# Designing a minibinder against gamma-glutamylcyclotransferase

The target is a gamma-glutamylcyclotransferase from Cerasicoccus, or possibly one domain of it. Its binding site is formed mostly by loops, with help from helices and a strand, and mixes aromatic, aliphatic and charged side chains.

Target sequence: MLLHAMSSKSQPRVFVYGTLKPGGYYWHRFCEGRVSNILKAKVKGSLFALPLGYPALVTGDGWVQGYLLTLYDEAVLAGFDMLEDYDPDRCSSENEYERVEVSVYFEDGQAAGSAWAYVMELDRVNQQQGVIIANGDWDVDDPDTLPSLC

The starting binder, with 66 residues and two helices: MNKPDMTPEQRREYLIRRLIYSIVILRKFLQFQRKSGEAMDSEDLNFVEDRLDEIEELLEELAEEQ

Predicted complex (target, then binder):
């Protein structure tokens, strides 16, 4: 007996690798109490440190470490969009990040399905003179994940 | 903590990068608040004050390196 007026209610999944991950600056305001599941995970791609200190994911070869979040609802995802200044209705050149679907993997490499991620085009990373983070794991407290000013 | 010791110049550069990053974090939060159109509550004000406290601490550390 399954009687639901909202049977299509979705819990979106987002892969986070920067300020929105557990322990990140925005975790408590945007994620804590708003997610139903948190798993360590990885995606295919490269991670760059941008001159202002925050990271950018570029899809491709390689591995980027982070977390797979299951959000309670679409309102939480809309909050992420506002924080990342992503608007699907404007020209992509006006968005710093684009929200795209990516394949997610567990730490052991098994497929974990699809999730949203905020990515940056490689050309945009290069225009900002982004620096590769070789181990694919961003940590604001690690000097090796912040770019050199000189 | 597994971070290697930094030279004085490397530490100064690291502190400046952390300052820039802390300011960017605060700026993006305020931009979010403007877009949301909602009034800031005490949790939001605590976030702002925590970032300012962090900036002040980093500035104090940087001044000690002079």
């Amino acid at each position: 007996m399954l009687l639901h007026a909202m049977s299509s209610k979705s819990q979106p999944r987002v892969f986070v690798y920067g300020t929105l991950k557990p322990g990140g600056y925005y975790w408590h305001r945007f994620c804590e109490g708003r997610v139903s599941n948190i798993l360590k995970a990885k995606v295919k791609g490269s991670l760059f440190a941008l001159p202002l200190g925050y990271p950018a994911l570029v899809t491709g070869d390689g591995w980027v470490q982070g977390y797979l979040l299951t959000l309670y609802d679409e309102a939480v995802l809309a909050g992420f969009d506002m924080l990342e200044d992503y608007d699907p209705d404007r020209c992509s050149s006006e968005n710093e990040y684009e929200r795209v679907e990516v394949s997610v993997y567990f730490e052991d490499g098994q497929a974990a399905g699809s999730a949203w991620a905020y990515v940056m085009e490689l050309d945009r990373v290069n225009q900002q003179q982004g620096v590769i983070i070789a181990n694919g794991d961003w940590d604001v407290d690690d000097p090796d994940t912040l770019p050199s000013l000189c | 903590m597994n971070k290697p010791d930094m030279t004085p110049e490397q530490r100064r550069e690291y502190l400046i990068r952390r300052l820039i990053y802390s300011i960017v974090i605060l700026r993006k939060f305020l931009q979010f608040q403007r877009k949301s159109g909602e009034a800031m509550d005490s949790e939001d004000l605590n976030f702002v004050e925590d970032r300012l406290d962090e900036i002040e601490e980093l500035l104090e550390e940087l001044a000690e390196e002079q």

All structures and binding outcomes here come from computation, not experiment. Mutations always refer to the binder, and each round is built on and compared with the current lead.

## Round 1: p.Glu13Met + p.Arg17Ile + p.Arg51Tyr

On helix 1, binder Glu13 and Arg17 hydrogen-bond to the target's Pro147–Leu149 loop; on helix 2, Arg51 rests against target Tyr25. The mutations are predicted to diminish binding sharply. The variant cannot be placed reliably, though losing the loop hydrogen bonds is a plausible cause.

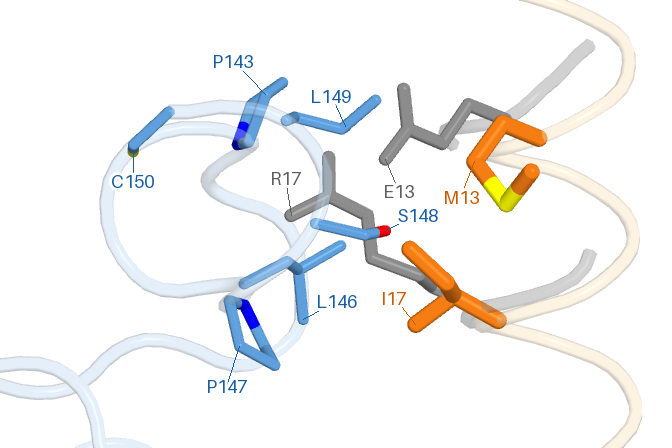
p.Glu13Met + p.Arg17Ile near target Pro147, Ser148 and Leu149, with old side chains gray, new ones orange and target residues blue. Only one of the repeated predictions is pictured each time, with dashes for its possible hydrogen bonds; the text goes by what most predictions agree on, which may be fewer bonds.

## Round 2: p.Lys3Asn + p.Phe29Thr + p.Ser36Ile

Binder Lys3 touches target Pro143, Phe29 lies against target Arg29 and Phe30, and Ser36 grazes target Met82. The variant is a poorer predicted binder. Asn3 makes no lasting contact, Thr29 hydrogen-bonds to target Tyr26, and Ile36 packs against Met82. These gains may not repay the lost packing.

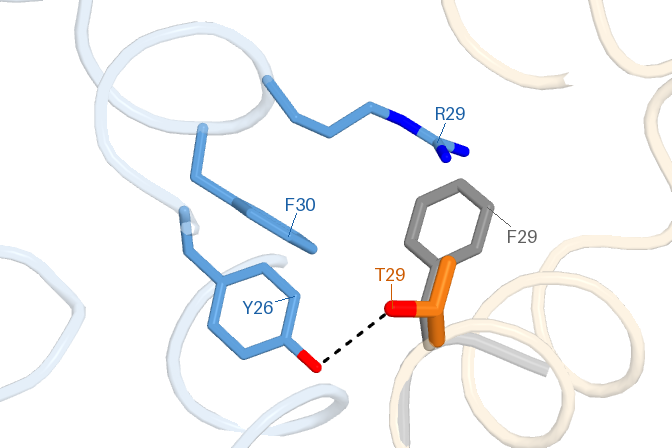
p.Phe29Thr beside target Tyr26, Arg29 and Phe30.

## Round 3: p.Arg18Lys + p.Ser22Ala + p.Ile25Val

Binder Arg18 pairs with target Asp141 and contacts Tyr25, Val140 and Leu146. Binder Ser22 brushes target Tyr25, while Ile25 meets target Tyr25 and Tyr26. Predicted binding is essentially unchanged. Lys18 keeps only the salt bridge, Ala22 loses contact, and Val25 retains both tyrosines, which may be enough.

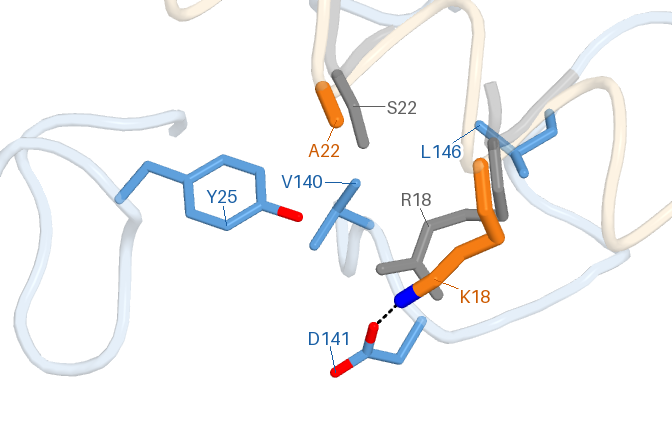
p.Arg18Lys + p.Ser22Ala near target Tyr25 and Asp141.

## Round 4: p.Val24Ala

Binder Val24, midway along helix 1, sits against target Leu52 and Tyr54. Alanine is predicted to boost binding, giving a new lead. Ala24 keeps the Leu52 contact, and binder Lys28 gains packing with target Tyr26 and Leu83. The smaller side chain probably lets the helix settle closer.

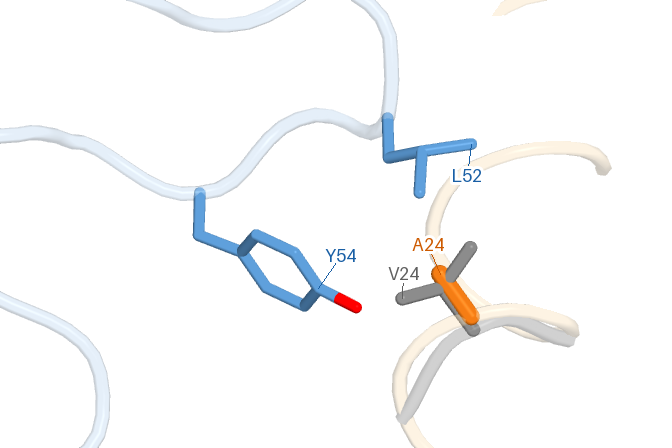
p.Val24Ala beside target Leu52 and Tyr54.

## Round 5: p.Lys28Val + p.Ser36Val + p.Glu54Ile

Binder Lys28 runs past target Tyr26, Tyr54 and Leu83 to pair with Glu84. Binder Ser36 touches target Met82, and Glu54 hydrogen-bonds to target Tyr25. The variant is predicted to bind far more weakly, and its placement is uncertain. Valine lacks lysine's reach and charge, a possible cause that these mutations do not isolate.

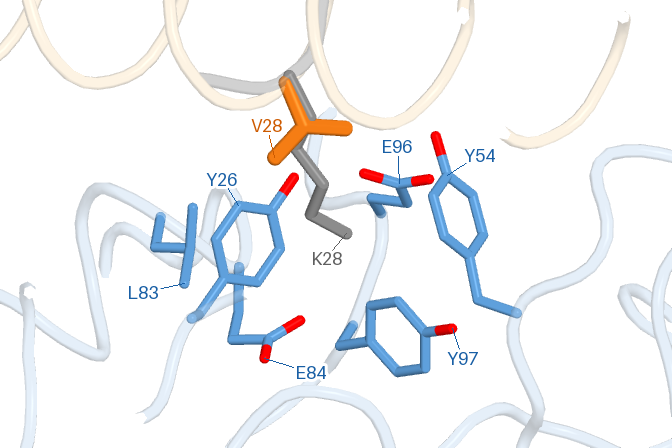
p.Lys28Val, overlaid on the earlier design's pose, near target Tyr54, Glu84 and Glu96.

## Round 6: p.Tyr14Phe + p.Arg18Lys + p.Tyr21Phe

Binder Tyr14 contacts target Pro143 and Leu146, and Arg18 hydrogen-bonds to target Tyr25. Binder Tyr21 nestles among target Tyr25, Gly53, Tyr54, Trp138 and Val140. This better predicted binder becomes the current lead. Phe14 adds packing with target Asp141, Lys18 forms a salt bridge to it, and Phe21 also reaches target Leu52. The largely nonpolar surroundings may prefer rings without hydroxyls, though no single mutation can be credited.

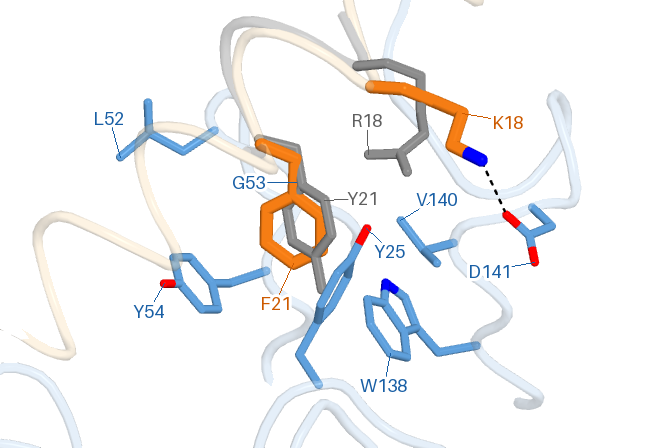
p.Arg18Lys + p.Tyr21Phe among target Tyr25, Tyr54, Trp138 and Asp141.

## Round 7: p.Phe32Tyr

Binder Phe32 lies on target Phe30, Met82 and Leu83. Tyrosine leaves predicted binding about level, so the current lead stays. The ring keeps the same partners, suggesting that the hydroxyl is simply tolerated.

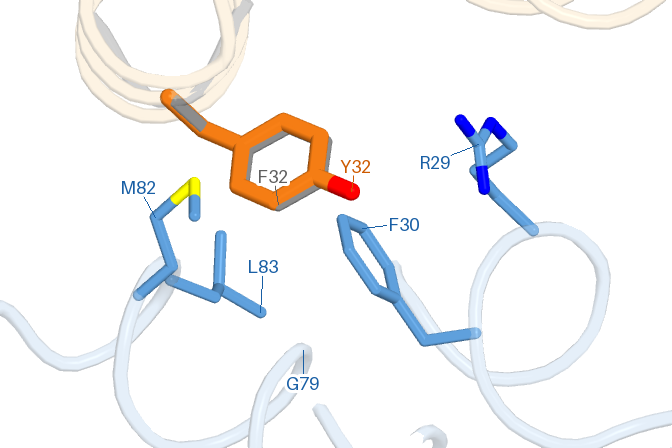
p.Phe32Tyr beside target Phe30, Met82 and Leu83.

## Round 8: p.Ser22Leu + p.Phe32Tyr + p.Ser36Lys

Binder Ser22 and Ser36 skim target Tyr25 and Met82, respectively, while Phe32 covers the patch around target Phe30. The combination is predicted to bind more tightly and is carried forward. Leu22 packs against target Tyr25, and Tyr32 keeps its patch. Lys36 approaches the like-charged target Arg29, which gains a salt bridge with binder Asp41. Since Tyr32 alone is neutral, the benefit probably involves Leu22 or Lys36.

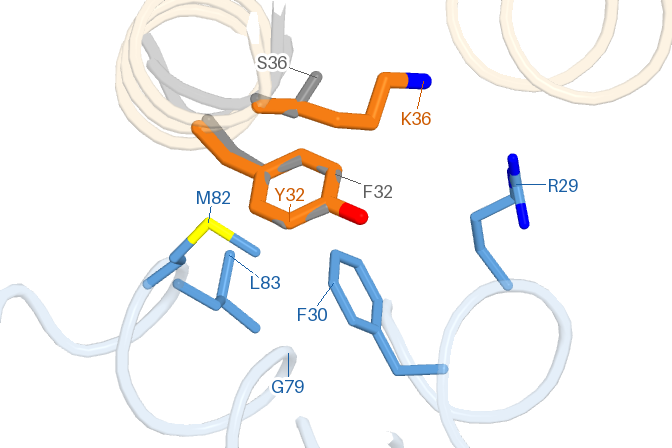
p.Phe32Tyr + p.Ser36Lys near target Arg29, Phe30 and Met82.

## Round 9: p.Asn2Lys + p.Phe14Trp + p.Lys28Arg

Binder Asn2 has no stable partner, Phe14 touches target Asp141, Pro143 and Leu146, and Lys28 now pairs with target Glu96. Predicted binding hardly moves. Lys2 stays free, Trp14 loses Leu146, and Arg28 adds a salt bridge to target Glu84 but leaves target Tyr26. Gains and losses may cancel.

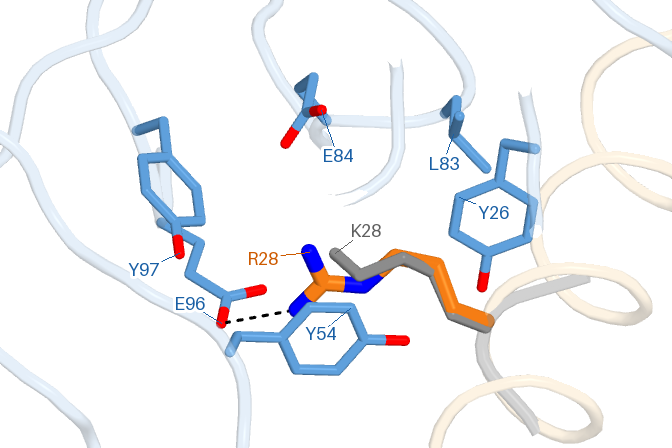
p.Lys28Arg near target Tyr26, Glu84 and Glu96.

## Round 10: p.Leu22Phe + p.Phe29Arg + p.Asp44Glu

Binder Leu22 contacts target Tyr25, Phe29 spans target Tyr26, Arg29 and Phe30, and Asp44 pairs with that arginine. The result is a far poorer predicted binder. Phe22 and Glu44 preserve their partners, but the binder's new Arg29 loses the ring's packing and sits near the target's Arg29. Repulsion likely compounds the loss.

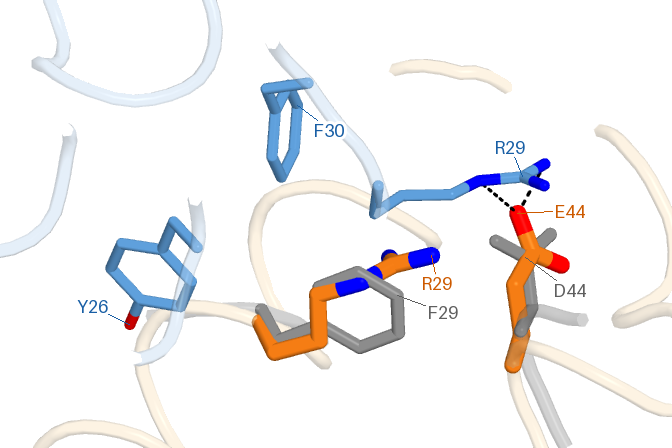
p.Phe29Arg + p.Asp44Glu near target Tyr26, Arg29 and Phe30.

## Round 11: p.Phe21Leu + p.Ile25Gln + p.Lys28Glu

Binder Phe21 fills the pocket by target Trp138, Ile25 contacts target Tyr25, Tyr26 and Tyr54, and Lys28 pairs with target Glu96. These mutations are predicted to diminish binding greatly. Leu21 misses target Thr19 and Tyr25, and Gln25 loses packing with target Tyr26. Glu28 hydrogen-bonds to target Tyr26 and Tyr54 but forfeits the salt bridge. Poorer packing and an acid near target acids may both contribute.

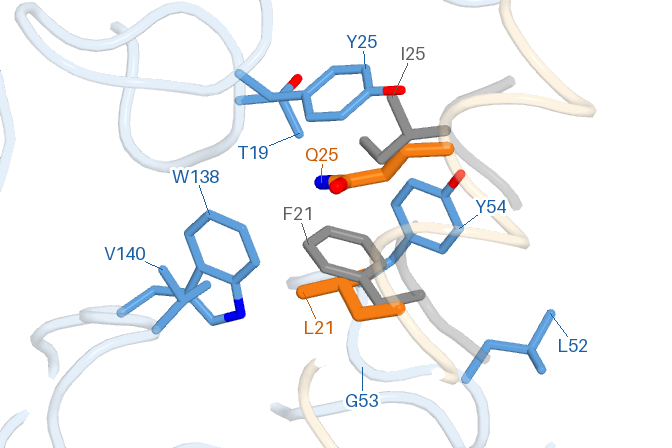
p.Phe21Leu + p.Ile25Gln among target Thr19, Tyr25, Tyr54 and Trp138.

## Round 12: p.Leu22Arg + p.Ile25Met + p.Phe29Thr

Binder Leu22, Ile25 and Phe29 together cover target Tyr25, Tyr26, Arg29, Phe30 and Tyr54. The variant is predicted to bind about equally well. Arg22 only grazes Tyr25, Met25 packs against Tyr25 and Tyr54, and Thr29 hydrogen-bonds to Tyr26. Binder Phe47 gains contact with target Tyr25 and Arg29, perhaps compensating for the missing ring.

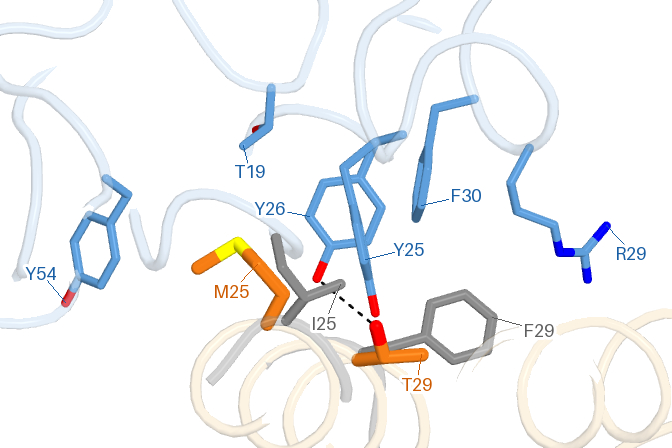
p.Ile25Met + p.Phe29Thr near target Tyr25, Tyr26 and Arg29.

## Round 13: p.Phe29Glu + p.Lys35Glu + p.Phe47Val

Binder Phe29 and Phe47 both touch target Tyr26, while Lys35 engages target Met82 and Asp85. The variant is predicted to bind much more weakly. Glu29 pairs with target Arg29, but Val47 loses Tyr26 and Glu35 faces the like-charged Asp85. The new salt bridge apparently cannot offset lost aromatic packing and repulsion.

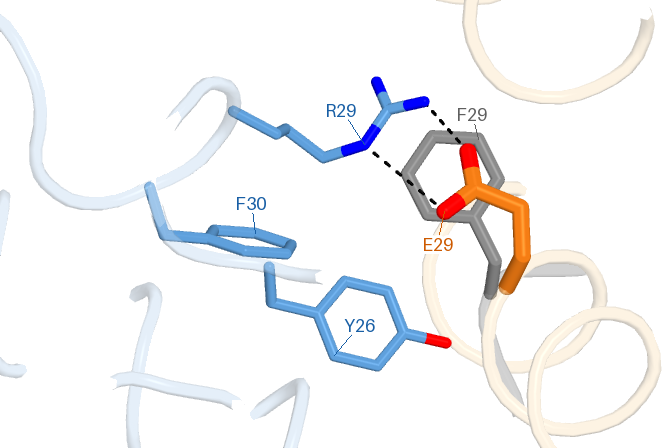
p.Phe29Glu beside target Tyr26, Arg29 and Phe30.

## Round 14: p.Gln31Asn

Binder Gln31 makes no persistent target contact. Shortening it has little predicted effect. Asn31 merely brushes target Asp85, consistent with a peripheral position.

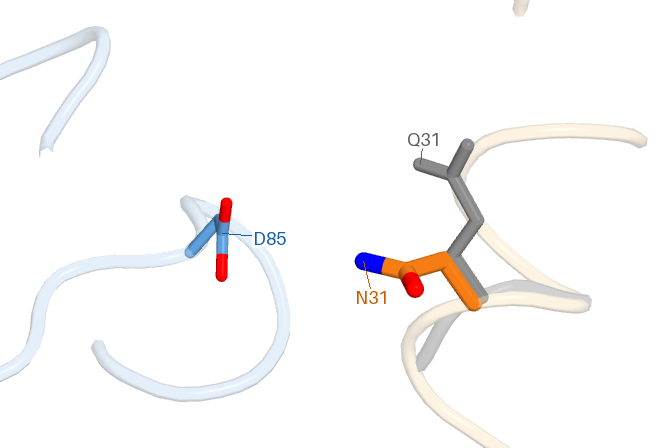
p.Gln31Asn near target Asp85.

## Round 15: p.Arg51Gln

Binder Arg51 leans on target Tyr25. Predicted binding holds roughly steady. Gln51 scarcely reaches the ring, suggesting that this contact matters little.

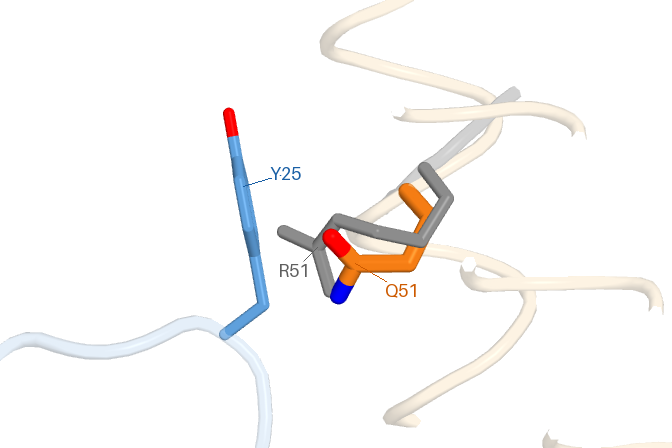
p.Arg51Gln beside target Tyr25.

## Round 16: p.Arg17Gln + p.Leu22Phe + p.Lys35Arg

Binder Arg17 lies along target Leu146 and Leu149, Leu22 meets target Tyr25, and Lys35 engages target Met82 and Asp85. The variant is a poorer predicted binder. Gln17 adds a hydrogen bond to the backbone of target Pro51, Phe22 keeps Tyr25, and Arg35 retains its salt bridge but loses packing with Met82. Binder Asp41 also releases target Arg29. These mixed changes do not clearly explain the decline.

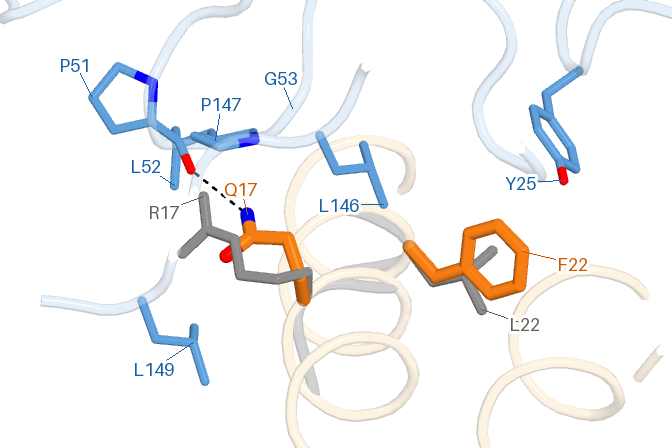
p.Arg17Gln + p.Leu22Phe near target Tyr25, Pro51 and Leu149.

## The best design

The round 8 design is best overall and is predicted to bind far more tightly than the start. It carries p.Tyr14Phe + p.Arg18Lys + p.Tyr21Phe + p.Ser22Leu + p.Val24Ala + p.Phe32Tyr + p.Ser36Lys.

Its sequence: MNKPDMTPEQRREFLIRKLIFLIAILRKFLQYQRKKGEAMDSEDLNFVEDRLDEIEELLEELAEEQ

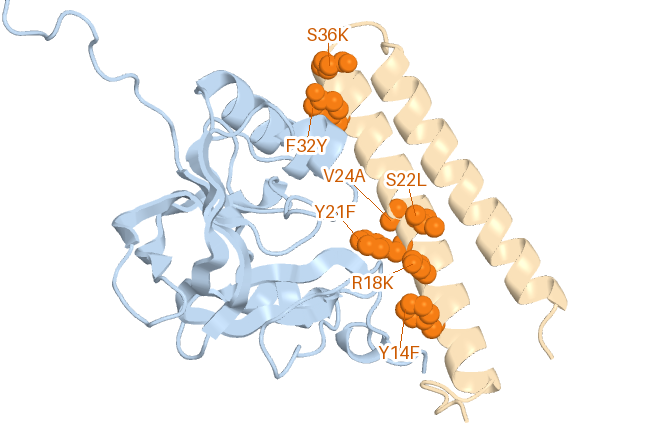
The whole complex, with the target pale blue, the binder pale orange and side chains that differ from the start as orange spheres.

## What this target wants

The predictions favor a largely hydrophobic face on binder helix 1. It has aromatic rings at 14, 21 and 32, a nonpolar side chain at 25 and possibly leucine at 22. Position 24, facing target Leu52 and Tyr54, prefers a small residue: alanine is the only improvement traced to a single mutation. Binder position 29 suits phenylalanine, with threonine tolerated in one combination.

Around this face, the predictions favor complementary charges. Basic binder residues at 18, 28 and 35 meet target Asp141, Glu96 or Glu84, and Asp85, respectively, while binder acids at 41 and 44 meet target Arg29.

The predictions disfavor either charge at binder position 29, acids at 28 or 35, valine at 28, reduced packing at 21 and 25, and nonpolar replacements at 13 and 17. Each of these warnings rests on combined mutations, so the individual costs remain uncertain.